The target is a protein-tyrosine-phosphatase from Spongiibacteraceae.

Target sequence: MQENKKIGVLFVCLGNICRSPSAQGIFQHRVNEAGLADYFDVDSCGTAPFNVGKSPDPRALIATEKFGYDITDQIARQIDEADYERFEYIIPMDRKNMMSLTAWQPKGYAGEIELFMKYHPNNCGMTQIPDPYHEGAEKFFPIIETIEQASEGLLSYIREKHGI

Starting binder sequence: GDEEADEELERRLRRLRREIRRARRRGELDEEAGERYYRELLRLFWRNPRFDGVLFKYDPGDEDFADVLLDMIDEAEEILAQ

All structures and changes in binding described here are a computational model's predictions, not experimental observations.

## Candidate 1: Y58F

Y58F is predicted to leave binding about the same. The binder's Tyr58 lies in a loop and hydrogen-bonds to the backbone of the target's Lys96. Phenylalanine keeps that bond despite lacking a hydroxyl, which suggests that the binder's own main chain supplies it. The starting sequence remains the best design so far.

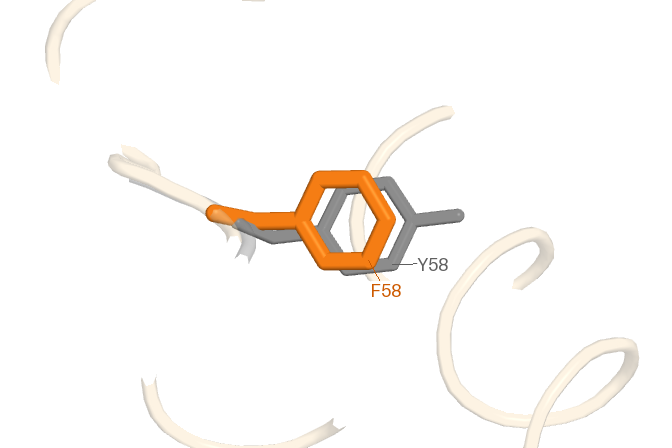
Y58F, with the old side chain in gray and the new one in orange; target residues, blue in the close-ups, are too distant to be drawn here. The close-ups each come from a single predicted structure, whose polar contacts are dashed; the text counts only contacts that most of the models share.

## Candidate 2: G27E, E35F, W46F

With G27E, E35F and W46F together, the modelled interaction gets weaker. The binder's loop residue Gly27 has no lasting contact with the target, but Glu35 in helix 2 pairs with the target's Arg95 and rests against Met99. Trp46, in a later loop, lies against the target's Ile79, Glu81 and Trp104.

The candidate cannot be placed reliably, so its new contacts are unknown. Losing a charge pair and shrinking an aromatic surface could both matter. None of the replacements is kept.

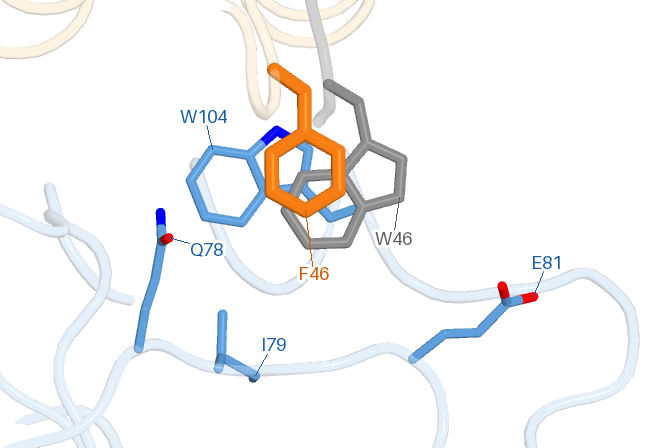
W46F beside the target's Gln78, Ile79, Glu81 and Trp104.

## Candidate 3: L29F, Y38F, W46R

The combination of L29F, Y38F and W46R is predicted to bind worse. The binder's Leu29 is a loop residue without a regular partner on the target, while Tyr38 in helix 2 leans on the target's Met99. Arginine at 46 puts a flexible, charged chain where a broad ring met Ile79 and Trp104. That is a plausible cost, but the binding geometry is uncertain and the three effects cannot be separated. The set is dropped.

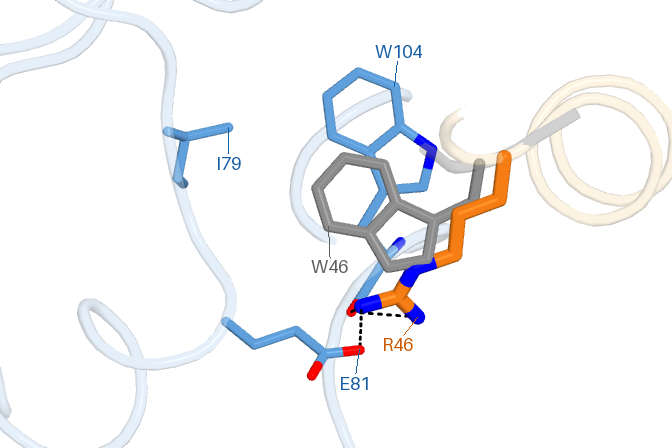
W46R near the target's Ile79, Glu81 and Trp104.

## Candidate 4: L42D, R47E, Y58H

L42D, R47E and Y58H are jointly predicted to weaken binding. The binder's Leu42, in helix 2, nestles among the target's Met99, Ser100, Ala103 and Trp104. Its loop residue Arg47 forms a salt bridge with the target's Asp80 and touches Glu81.

No dependable arrangement emerges, leaving the backbone bond at position 58 unresolved. Chemically, aspartate at 42 would bring charge into a largely nonpolar site, and glutamate at 47 would face two other acids. The starting design stands.

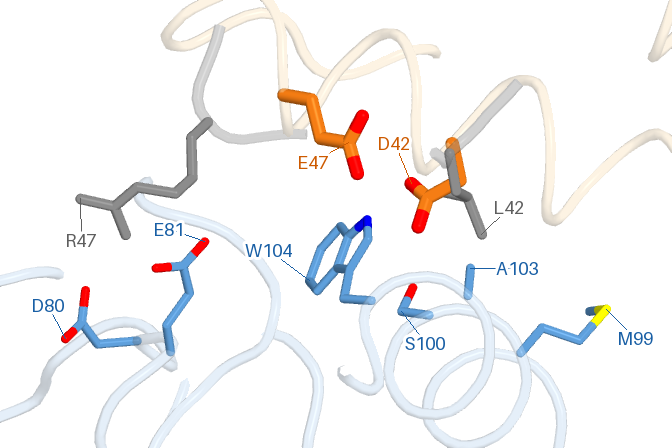
L42D and R47E laid onto the earlier design's pose, with the target's Asp80, Glu81, Met99, Ser100, Ala103 and Trp104.

## Candidate 5: F56S

The modelled interaction gets weaker with F56S. From helix 3, the binder's Phe56 reaches the target's loop residues Thr47, Ala48, Pro49 and Phe50, along with Trp104. Small, polar serine could cover little of this surface, which probably explains the result, although the model gives no trustworthy picture of the complex. Phe56 stays.

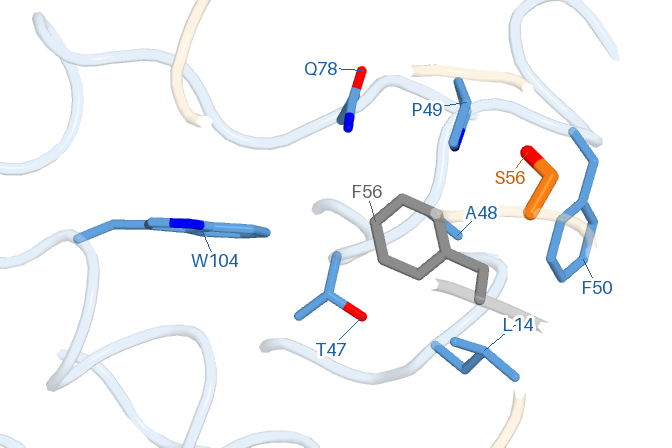
F56S amid the target's Thr47, Ala48, Pro49, Phe50 and Trp104.

## Candidate 6: E31I, L42M, R47M

A candidate carrying E31I, L42M and R47M is predicted to bind worse. The binder's Glu31, in helix 2, forms a salt bridge with the target's Arg95, as Arg47 does with Asp80. Neutral side chains can make neither, and methionine also reshapes the nonpolar contact at 42. The lost charge pairs are a reasonable suspect, but the candidate's placement is too uncertain to confirm this. All three are discarded.

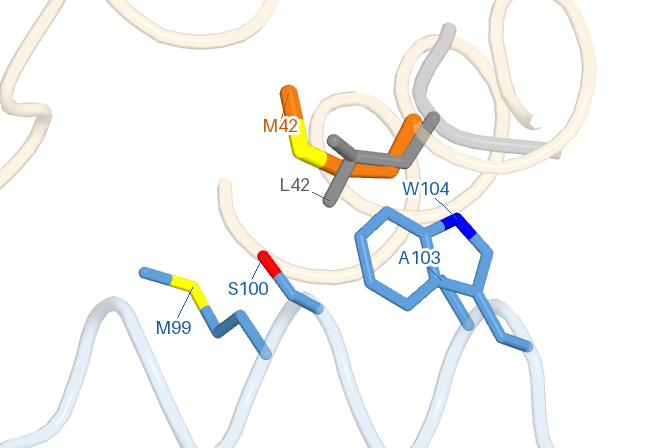
L42M facing the target's Met99, Ser100, Ala103 and Trp104.

## Candidate 7: L55M

L55M is predicted to strengthen binding. The binder's Leu55, in helix 3, makes no persistent contact, whereas methionine settles against the target's Trp104. Its longer, unbranched chain probably reaches the indole more easily, and sulfur sits well beside aromatic rings. The gain comes even though the binder's Leu42 loses its nonpolar contacts with Met99 and Trp104. This becomes the best design so far.

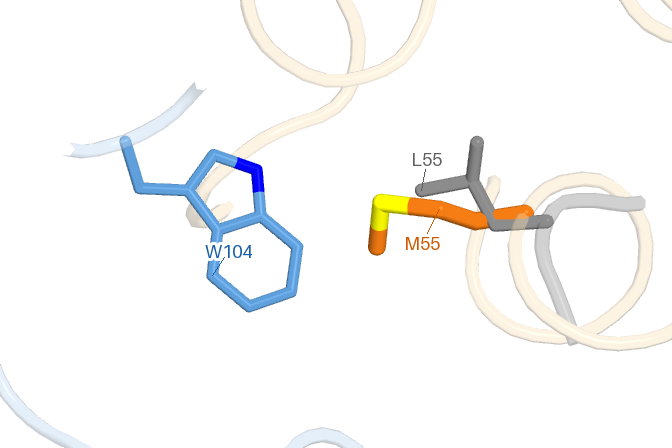
L55M next to the target's Trp104.

## Candidate 8: R47Y

With R47Y, the modelled interaction gets much weaker. In the best design so far, the binder's Arg47 forms salt bridges with both Asp80 and Glu81 of the target. Tyrosine offers these acids no positive charge, a likely cause of the loss, though its own contacts cannot be established. Arginine is retained.

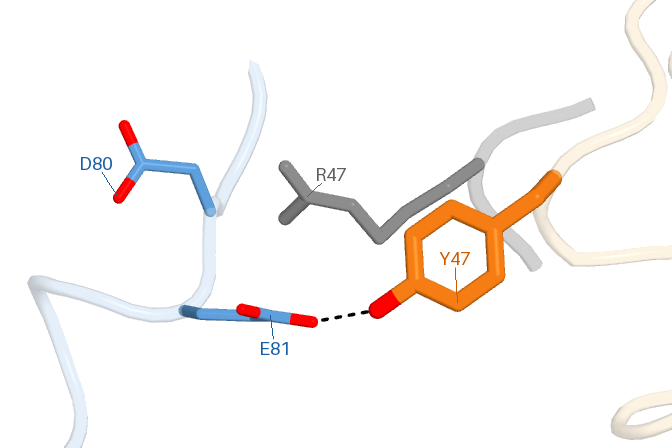
R47Y opposite the target's Asp80 and Glu81.

## Candidate 9: W46M, Y58V

Together, W46M and Y58V are predicted to weaken binding greatly. Two binder loop residues lose their rings: Trp46, which rests on the target's Trp104, and Tyr58, which bonds to the backbone of Lys96. Methionine offers less flat surface, and branched valine might alter the loop's shape. With no reliable complex to inspect, either could be responsible, and neither is kept.

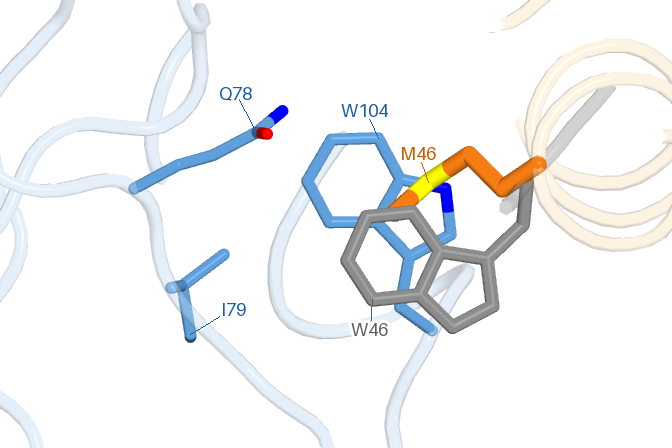
W46M laid onto the earlier design's pose, with the target's Gln78, Ile79 and Trp104.

## Candidate 10: F56R

F56R is predicted to bind far worse, and is set aside. Arginine is large, but it brings charge to the mostly nonpolar site that the binder's Phe56 occupies between the target's Thr47 to Phe50 loop and Trp104. Its position there is unresolved. Taken with F56S, the result suggests that the site needs hydrophobic surface as well as bulk.

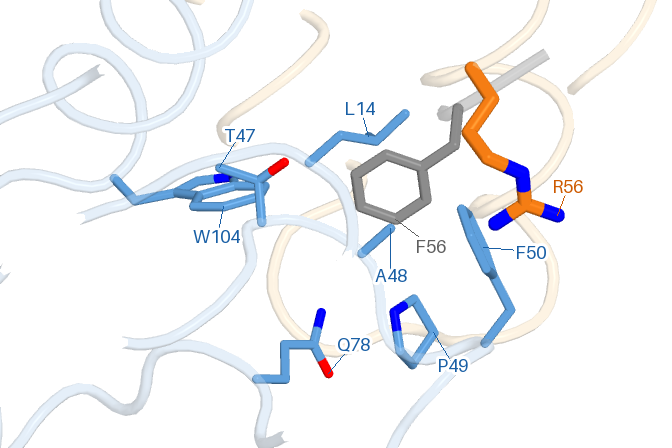
F56R among the target's Thr47, Ala48, Pro49, Phe50 and Trp104.

## Candidate 11: E35Q, R43T

The pair E35Q and R43T makes the modelled interaction much weaker. Both lie in the binder's helix 2. Glutamine removes the charge that pairs Glu35 with the target's Arg95. Threonine is probably too short to copy Arg43, which touches the target's Ala103 and hydrogen-bonds to its backbone. The model finds no convincing way to seat this candidate, and the two effects remain entangled. Both replacements are dropped.

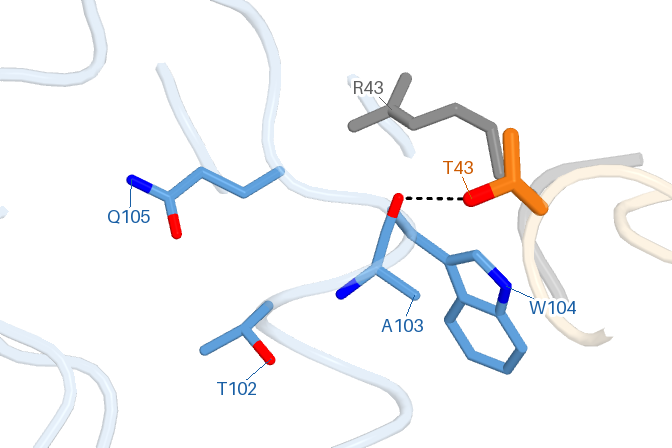
R43T near the target's Thr102, Ala103, Trp104 and Gln105.

## Candidate 12: R39K, R47K

With R39K and R47K, the binder is predicted to bind better. In helix 2, Arg39 lies against the target's Thr102 and Ala103; lysine instead lies along Met99 and Ala103 and hydrogen-bonds to Thr102. In the loop, Lys47 touches Glu81 and keeps that salt bridge, though not the one to Asp80.

Both replacements preserve positive charge with a smaller tip, which may fit more comfortably. Neither can be credited alone, and both enter the best design so far.

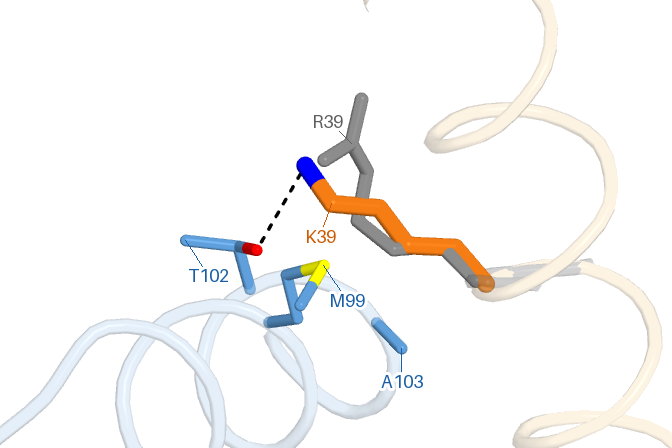
R39K alongside the target's Met99, Thr102 and Ala103.

## Candidate 13: W46F

On its own, W46F is predicted to weaken binding. The binder's Trp46 now contacts the target's Ile79 and Trp104. Phenylalanine keeps Trp104 but exchanges Ile79 for Glu81, a charged and presumably poorer partner for a nonpolar ring. The larger indole seems better able to span the hydrophobic pair, so Trp46 stays.

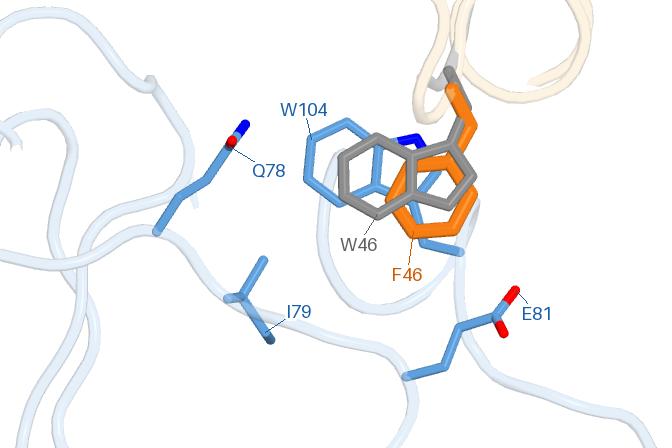
W46F with the target's Gln78, Ile79, Glu81 and Trp104.

## Candidate 14: F65W

The modelled interaction gets stronger with F65W. The binder's Phe65, in helix 4, only grazes the target's Arg95, and tryptophan brushes both Arg95 and Met99. The larger ring may cover a little more of the interface's edge, but such faint contacts do not fully explain the gain. Trp65 is carried forward.

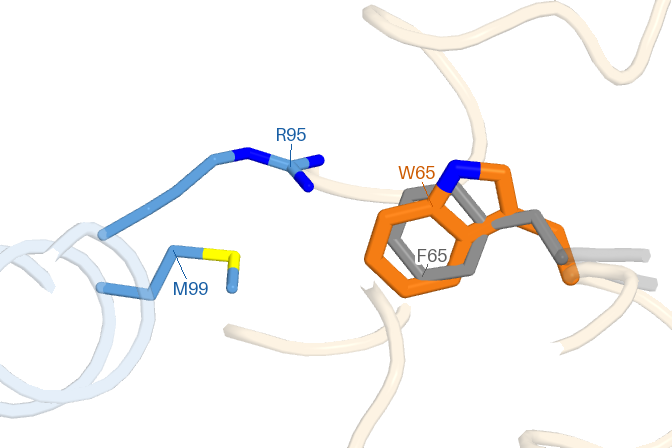
F65W near the target's Arg95 and Met99.

## Candidate 15: Y38F

Y38F alone is predicted to make little difference to binding. Either ring at this position in the binder's helix 2 rests against the target's Met99, so the hydroxyl appears dispensable. The best design so far keeps Tyr38.

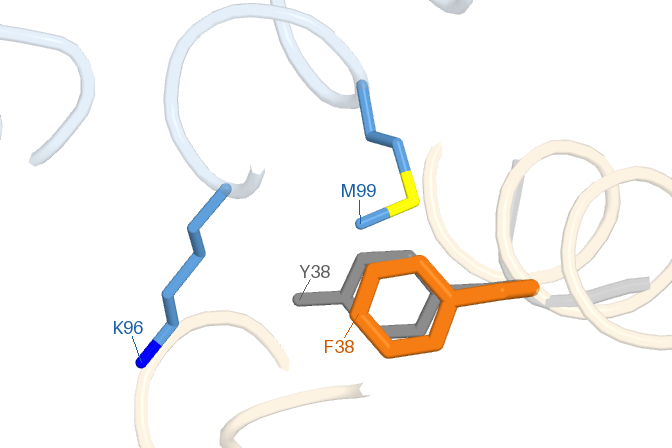
Y38F beside the target's Lys96 and Met99.

## Candidate 16: I20V, G53E, G61E

I20V, G53E and G61E together are predicted to strengthen binding. Position 20, in the binder's helix 1, has no consistent target contact before or after. In helix 3, Glu53 skims the target's Phe50, where glycine had no regular partner. The loop residue Gly61 only just reaches the target's Arg95, whereas Glu61 lies against it and hydrogen-bonds to Gln128.

Glu61 offers the clearest structural explanation, but its contribution is not isolated. All three replacements are kept.

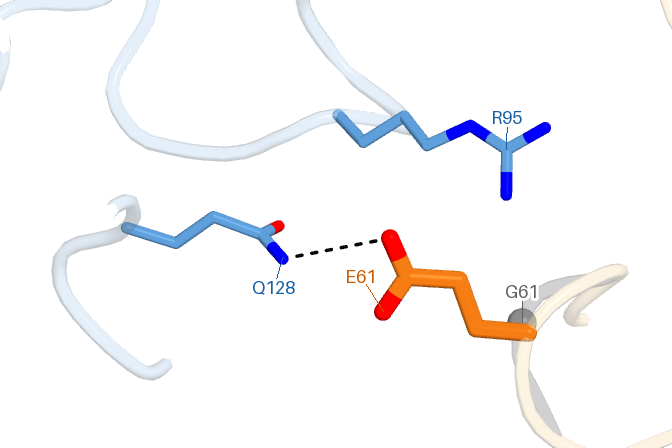
G61E with the target's Arg95 and Gln128.

## What the predictions favor

The best design overall carries I20V, R39K, R47K, G53E, L55M, G61E and F65W. It is predicted to bind far better than the starting design, and its interface is modelled with confidence.

Final binder sequence: GDEEADEELERRLRRLRREVRRARRRGELDEEAGERYYKELLRLFWKNPRFDEVMFKYDPEDEDWADVLLDMIDEAEEILAQ

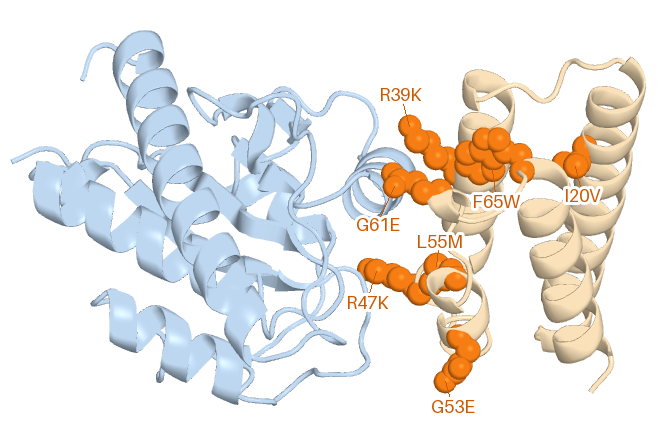
The whole final complex, with the target in pale blue, the binder in pale orange and the side chains that differ from the start as orange spheres.

The predictions favor a hydrophobic center around the target's Trp104: tryptophan at binder position 46, methionine at 55 and phenylalanine at 56, which also covers the target's Thr47 to Phe50 loop. The binder's Leu42 sits alongside, against Ser100 and Ala103. Tyrosine and phenylalanine serve about equally at 38 and 58, while tryptophan is preferred to phenylalanine at 65.

Around this center, the model favors complementary polar groups. The binder's Glu31 and Glu35 pair with the target's Arg95, and Glu61 reaches Arg95 and Gln128. Lys39 bonds to Thr102, and Lys47 bridges both Asp80 and Glu81 in the final complex. Support for these particular choices comes from combined replacements.

The clearest things to avoid are a small polar or charged residue at 56, a smaller ring at 46 and loss of the positive charge at 47. With less certainty, the predictions also argue against removing the acids at 31 and 35, placing an acid at 42 or shortening Arg43.